Student: What is the target, and where does the binder sit on it?

Tutor: It is a putative pterin-4-alpha-carbinolamine dehydratase. The site takes in a helical stretch, the loop after it and several strands. Every structure and effect on binding here is a computed prediction, presumably a reasonable guess, but not a measurement.

Student: The target sequence is: MSDKLSDTARKTTLEPLLENGWSMVEGRDAIHKEFKFGDFTEAFGFMTRAAIWAEKWNHHPEWFNVYNKVQITLTTHDVDGLSSLDVKLARKFDGLVG

The starting binder, a nanobody, is: EVQLVESGGGLVQPGGSLRLSCAASGFKFSGYYMSWVRQAPGKGLEWVAVINSNGGNIDYVDSVKGRFTISRDNAKKSLYLQMNSLRAEDTAVYYCARTFIQLGGDRYTISVRGQGTLVTVSS

Structure prediction before any mutation:
Amino acid sequence: MSDKLSDTARKTTLEPLLENGWSMVEGRDAIHKEFKFGDFTEAFGFMTRAAIWAEKWNHHPEWFNVYNKVQITLTTHDVDGLSSLDVKLARKFDGLVG
Amino acid sequence: EVQLVESGGGLVQPGGSLRLSCAASGFKFSGYYMSWVRQAPGKGLEWVAVINSNGGNIDYVDSVKGRFTISRDNAKKSLYLQMNSLRAEDTAVYYCARTFIQLGGDRYTISVRGQGTLVTVSS
Repeated sequence: MSDKLSDTARKTTLEPLLENGWSMVEGRDAIHKEFKFGDFTEAFGFMTRAAIWAEKWNHHPEWFNVYNKVQITLTTHDVDGLSSLDVKLARKFDGLVG
Repeated sequence: EVQLVESGGGLVQPGGSLRLSCAASGFKFSGYYMSWVRQAPGKGLEWVAVINSNGGNIDYVDSVKGRFTISRDNAKKSLYLQMNSLRAEDTAVYYCARTFIQLGGDRYTISVRGQGTLVTVSS
């Protein structure tokens, strides 16, 4: 189980995610991104591919889907904040889109 | 310490244009959704537009779609609102706001806002 991100890890690994459309969640040490697709099938396909990696790494998002939109929030409850697993999964999800 | 300073408001005739600016300081600007909200005289706050951290996701209230354009420049820590085809109903104090969205909701919550800039649309 990963520890909460250090200040150094936040600069080196988290800040690039913030520059790529992820944003901090107010009141939680968590990141959030809304992914938009052409239709429901594309959105669901993305979620299916994302689920494979979430299960492989035993680290699962908080997410919501309506039609072509998928809202994803990543945090690690065991450490009450962001861990390296959140960063790793966020990077994987960004790679699945493009 | 968080500061949002709006500018660019003024008096304009119906059909005219204005460009509002917001200078942000005291937080990681590129890490947050940002919004414009407005308050007409004697009315409550109304959401106008929202933009995510990199500009990839944008939404507007129906009454301004096609007339207003929200944008941001993360290098300059600045948020903008281009307002075209202005109408009397657009008269309001406009506020720049740091914003977040909750999972499963379609609501945007303001965490910090500036002091506002007045836009008056009148003949």

Numbering runs sequentially along each chain, not by an antibody scheme. Does the replacement F100G in the binder's CDR3 leave binding unchanged?

Tutor: No, predicted binding goes up sharply. Phe100 rests against the target's loop residue Glu26, which glycine hardly reaches. Elsewhere, binder Ser53 gains a hydrogen bond to target Ser23, and binder Arg107 a salt bridge to target Glu34. The ring probably keeps the binder from settling into place. F100G is carried forward.

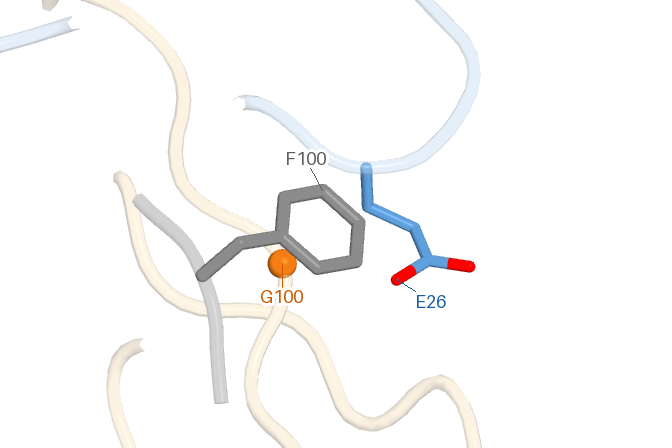
F100G beside target Glu26, with the old side chain gray, the new one orange and the target's residues blue. Only one of the repeated predictions is pictured each time, with dashes for its possible hydrogen bonds; only those that persist from model to model count as bonds in the text.

Student: Could S30L in CDR1 cost the binder some of its grip?

Tutor: No, the modelled grip tightens. Ser30 only grazes target Leu18, whereas leucine lies against both Leu18 and Glu19, plausibly because a longer, nonpolar side chain can cover this helical surface. Binder Leu103 also picks up target Thr73. With S30L added, this is the best design so far.

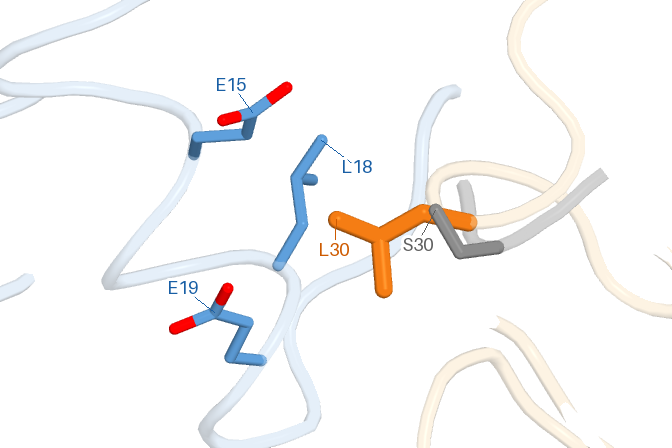
S30L with target Glu15, Leu18 and Glu19.

Student: If G100Y were made, would binding suffer?

Tutor: Yes, it is predicted to suffer badly. Tyrosine presses on target Glu26, much as phenylalanine does, and binder Ser53 loses its hydrogen bonds to target Ser23. Bulk here seems to buy one contact at the expense of others. Gly100 stays.

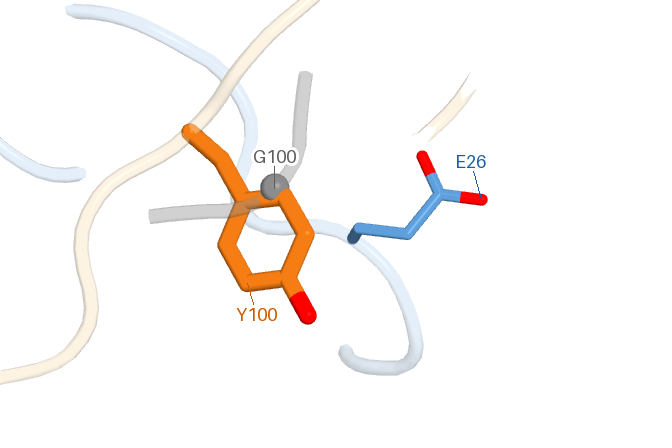
G100Y next to target Glu26.

Student: Would K28W in CDR1, together with S111A in CDR3, be a gain or a loss?

Tutor: A predicted gain. Binder Lys28 has a salt bridge with target Glu15, while tryptophan spreads over the target's Lys11, Leu14, Glu15 and Leu18. Binder Ala111 still touches target Glu26, without serine's hydrogen bond. A broad ring suits leucines and the carbon stems of charged side chains, but the replacements come together, so neither can take the credit. Both are carried forward.

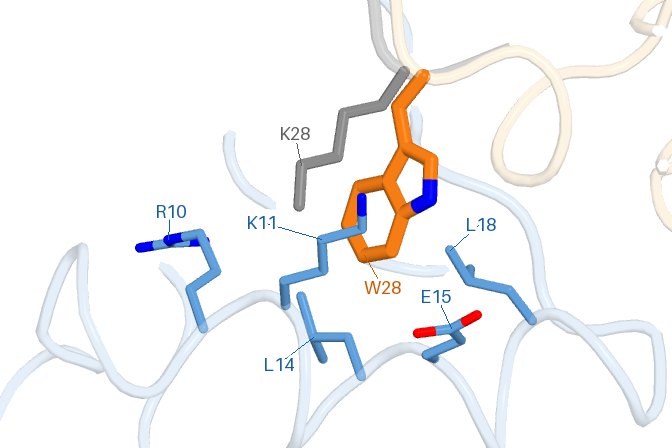
K28W with target Lys11, Leu14, Glu15 and Leu18.

Student: Where does the R98E variant land relative to the best design so far?

Tutor: Far below it in the predictions. Arg98, in the binder's CDR3, forms a salt bridge with target Glu26. With glutamate there, the binder cannot be placed reliably, so its contacts are unknown. Repulsion between two negative charges is a likely cause. Arg98 is kept.

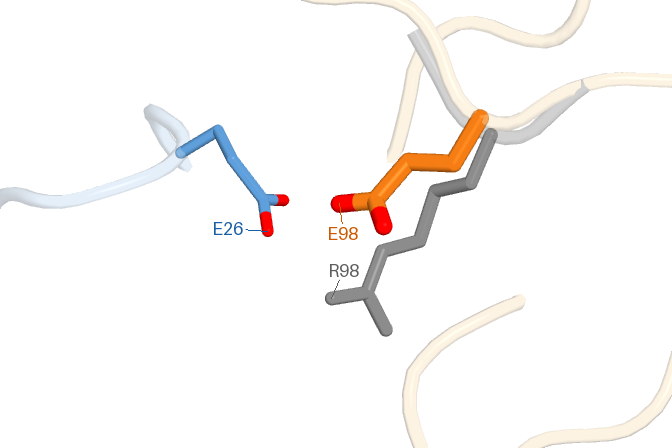
R98E near target Glu26, with the variant laid onto the earlier design's pose.

Student: With L103Y in CDR3, is binding tightened or loosened?

Tutor: Loosened, by the look of the prediction. Leu103 nestles among the target's strand residues Glu62, Trp63, Phe64, Gln71 and Ile72, while tyrosine merely brushes Gln71. The patch appears to suit a branched aliphatic side chain better than a long, polar-tipped ring, and leucine remains.

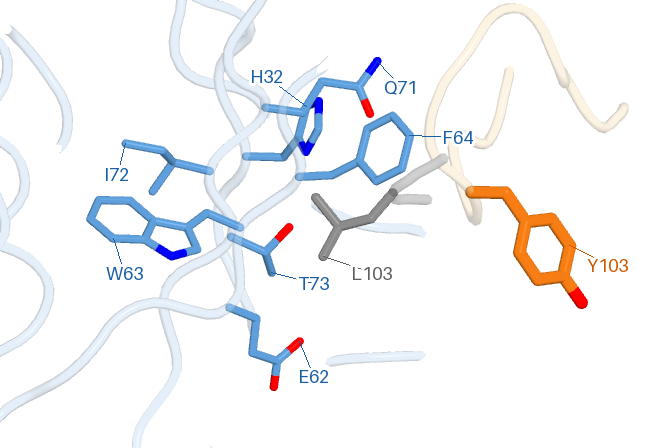
L103Y with target Glu62, Trp63, Phe64, Gln71 and Ile72.

Student: Does combining N52F and S53N in CDR2 leave binding unchanged?

Tutor: No, computed binding goes down steeply. Binder Asn52 lightly touches target Gly21 and Ser23, and phenylalanine finds no lasting partner. Binder Asn53 keeps serine's hydrogen bonds to the backbone of target Leu18 and Trp22, but only leans on Ser23 instead of bonding to it. Binder Asn54 and Asn57 lose contacts too, suggesting a disturbed CDR2. This design cannot apportion the blame, and neither replacement is kept.

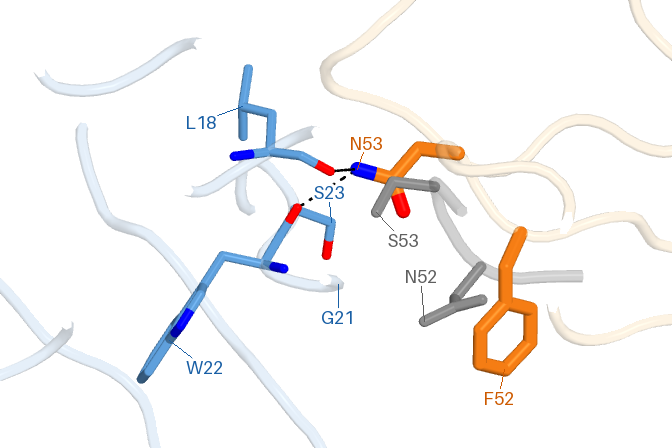
N52F and S53N with target Leu18, Gly21, Trp22 and Ser23.

Student: Could Y32R in CDR1, paired with G100I, weaken the binder's grip?

Tutor: Yes, the predicted grip loosens greatly. Binder Tyr32 lies against target Met24; arginine instead bonds to that residue's backbone and forms a salt bridge with target Glu26, which binder Ile100 also contacts. Yet the binder loses links to target Ser23, Val25 and His32. Bulk at position 100 may again be the trouble, though the arginine could contribute. Both are dropped.

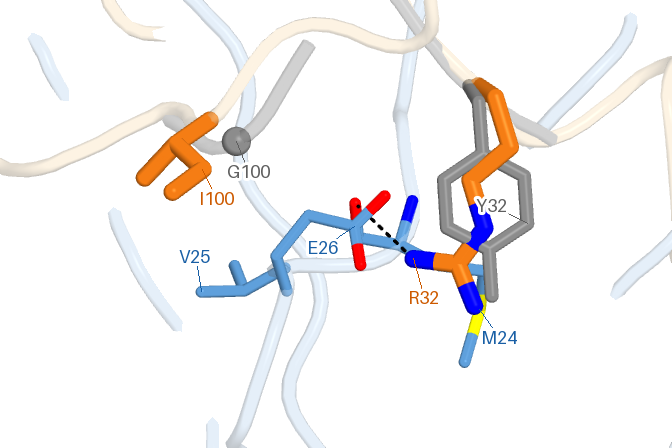
Y32R and G100I with target Met24, Val25 and Glu26.

Student: If W28D and G104Q were made, would binding suffer?

Tutor: Yes, it is expected to suffer severely. Binder Trp28 covers the target's helical patch, and Gly104 in CDR3 bonds through its backbone to target Gln71. The variant has no trustworthy pose to compare. Aspartate would seem ill suited beside target Glu15 and the leucines, but losing glycine may matter too. Neither replacement stays.

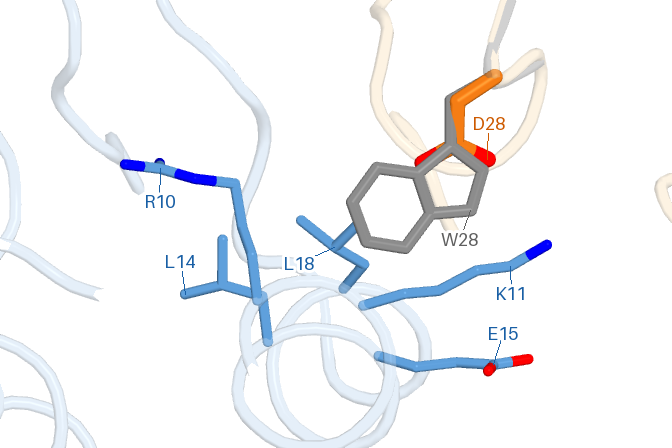
W28D laid onto the earlier design's pose, with target Lys11, Leu14, Glu15 and Leu18.

Student: Would N52F alone be a gain or a loss?

Tutor: A large predicted loss, so it can do harm without S53N. Phenylalanine again gives up asparagine's light contacts and makes no stable one. Binder Ser53 loses hydrogen bonds to target Leu18 and Ser23, and binder Asn54 leaves target Gly21. Asn52, which is retained, probably matters by letting its neighbours sit properly.

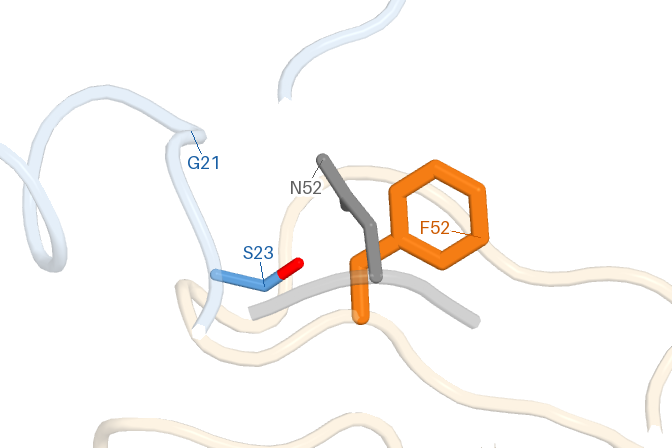
N52F with target Gly21 and Ser23.

Student: Where does a design with S53T and G104F land relative to the best design so far?

Tutor: Below it, as modelled. Binder Thr53 keeps the bonds to the backbone of target Leu18 and Trp22, but trades the hydrogen bond to Ser23 for simple contact. Binder Phe104 meets target Phe64 in place of glycine's backbone bond to Gln71. Each swaps a hydrogen bond for packing, so either could be responsible. Both are set aside.

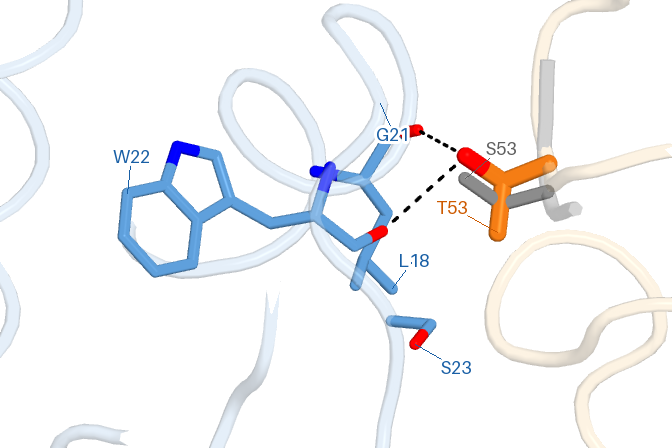
S53T with target Leu18, Gly21, Trp22 and Ser23.

Student: With N54R in CDR2, is binding tightened or loosened?

Tutor: Much loosened, going by the prediction. Asn54 bonds to the backbone of target Glu19 and sits against Gly21. Arginine keeps that bond but lies on Glu19 instead, and binder Asn57 loses its bond to the backbone of target Glu34. No salt bridge appears despite the nearby acid, and the longer side chain may simply fit this loop poorly. Asn54 stays.

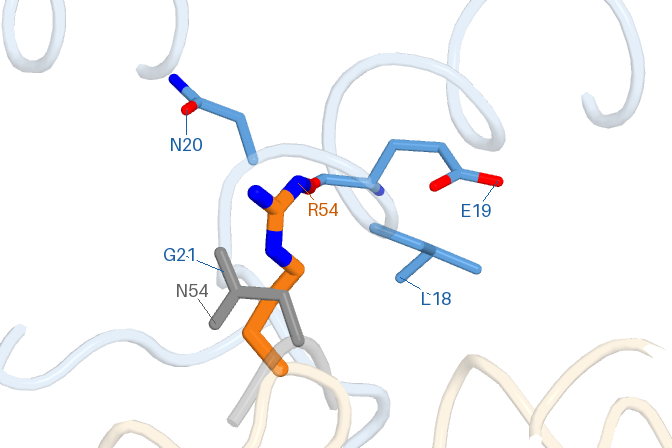
N54R with target Leu18, Glu19, Asn20 and Gly21.

Student: Does R98K leave binding unchanged?

Tutor: No, predicted binding goes down, though less than with R98E. Lysine preserves the salt bridge to target Glu26, but binder Asn57, Ile101 and Arg107 each lose a contact. Charge seems to be only part of the job, with arginine's reach and flat tip perhaps helping to position the binder. Arg98 remains.

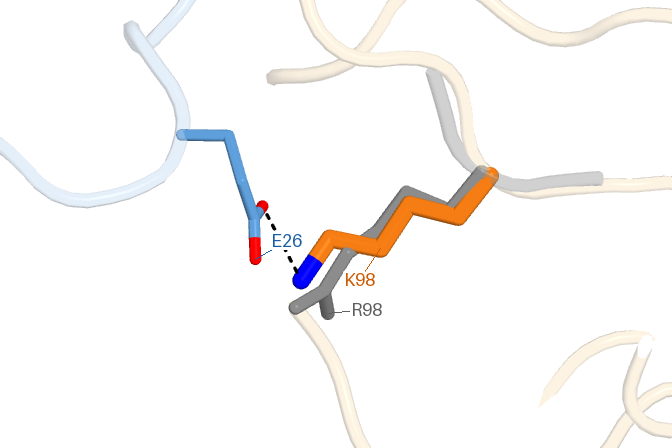
R98K beside target Glu26.

Student: Could Y33H in CDR1, with N57F in CDR2, cost the binder some grip?

Tutor: Yes, the computed grip loosens a great deal. Binder Tyr33 rests on target Ser23 and His32, whereas histidine only hydrogen-bonds to Ser23. Binder Phe57 cannot make asparagine's bond to the backbone of target Glu34 and scarcely reaches that residue. Either loss could matter, and the pair is discarded.

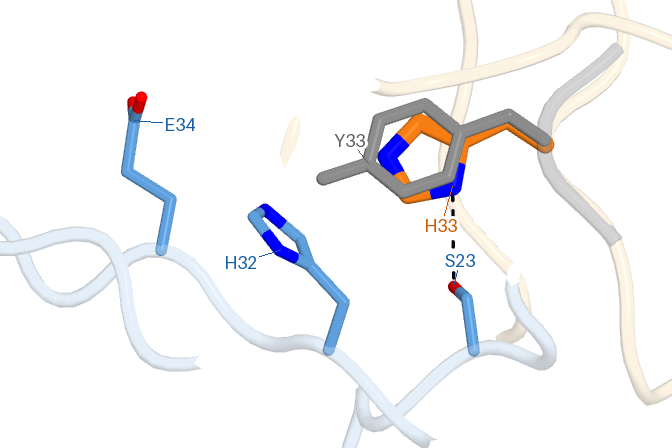
Y33H with target Ser23, His32 and Glu34.

Student: If Y32V and G104V were made, would binding suffer?

Tutor: Yes, heavily, according to the prediction. Binder Tyr32 contacts target Met24 and binder Gly104 bonds to target Gln71, but with two valines no dependable placement emerges. Valine might be too short at 32 or too restrictive at 104; there are no new contacts to decide from. Neither is adopted.

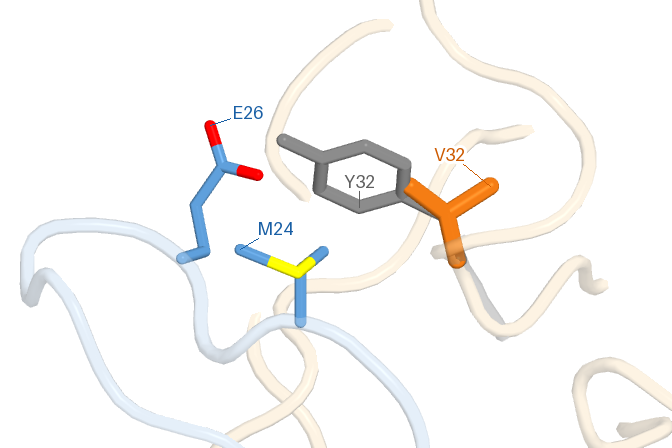
Y32V laid onto the earlier design's pose, with target Met24 and Glu26.

Student: Would Y33F be a gain or a loss?

Tutor: A predicted loss. Without the hydroxyl, the ring keeps target Ser23 but loses His32, and binder Asn57, Ile101 and Arg107 each give up a contact. Tyrosine's tip may help seat this region, although it shows no hydrogen bond to the target, so the contacts explain this only partly. Tyr33 is kept.

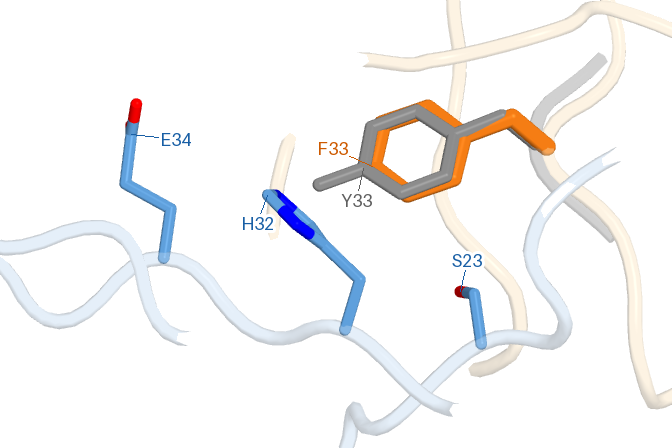
Y33F with target Ser23, His32 and Glu34.

Student: Which design is best overall?

Tutor: The one carrying K28W, S30L, F100G and S111A. It is predicted to bind far better than the start, with a confidently modelled interface. Its sequence is: EVQLVESGGGLVQPGGSLRLSCAASGFWFLGYYMSWVRQAPGKGLEWVAVINSNGGNIDYVDSVKGRFTISRDNAKKSLYLQMNSLRAEDTAVYYCARTGIQLGGDRYTIAVRGQGTLVTVSS

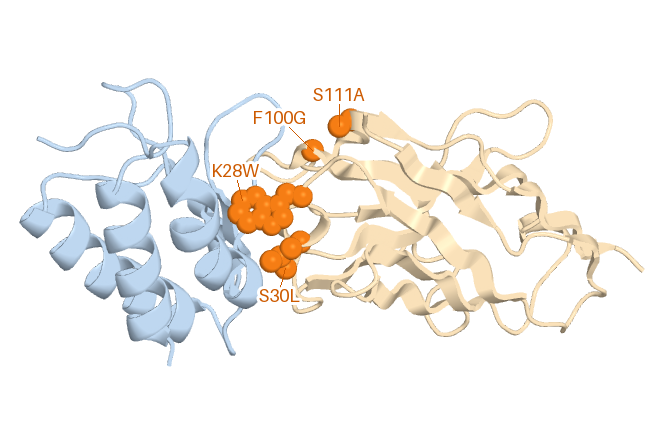
The whole final complex, with the target pale blue, the binder pale orange and the side chains that differ from the start as orange spheres.

Student: So what does this target want from a binder?

Tutor: On the target's helical patch around Leu18, the predictions favor nonpolar cover from binder Leu30 and Trp28, the latter judged together with Ala111. Along the target's loop, they favor binder Gly31 pairing backbone to backbone with target Met24, binder Tyr32 and Tyr33 lying against target Met24 and Ser23, and binder Arg98 bridging to target Glu26, with glycine leaving room at position 100.

In CDR2 they favor small polar side chains: Asn52 in apparent support, and Ser53, Asn54 and Asn57 bonding to the target's backbone. Toward the strands, the binder's Ile101 and Leu103 supply aliphatic packing, its Gly104 a backbone bond to target Gln71, and its Arg107 a salt bridge to target Glu34.

They disfavor aromatic rings at binder positions 52 and 100, tyrosine at 103, arginine at 54, phenylalanine at 33, and lysine or especially glutamate at 98. Every design replacing Gly104 also fares worse, though always with a second replacement. Above all, they argue against adding bulk for one new contact when it costs hydrogen bonds elsewhere.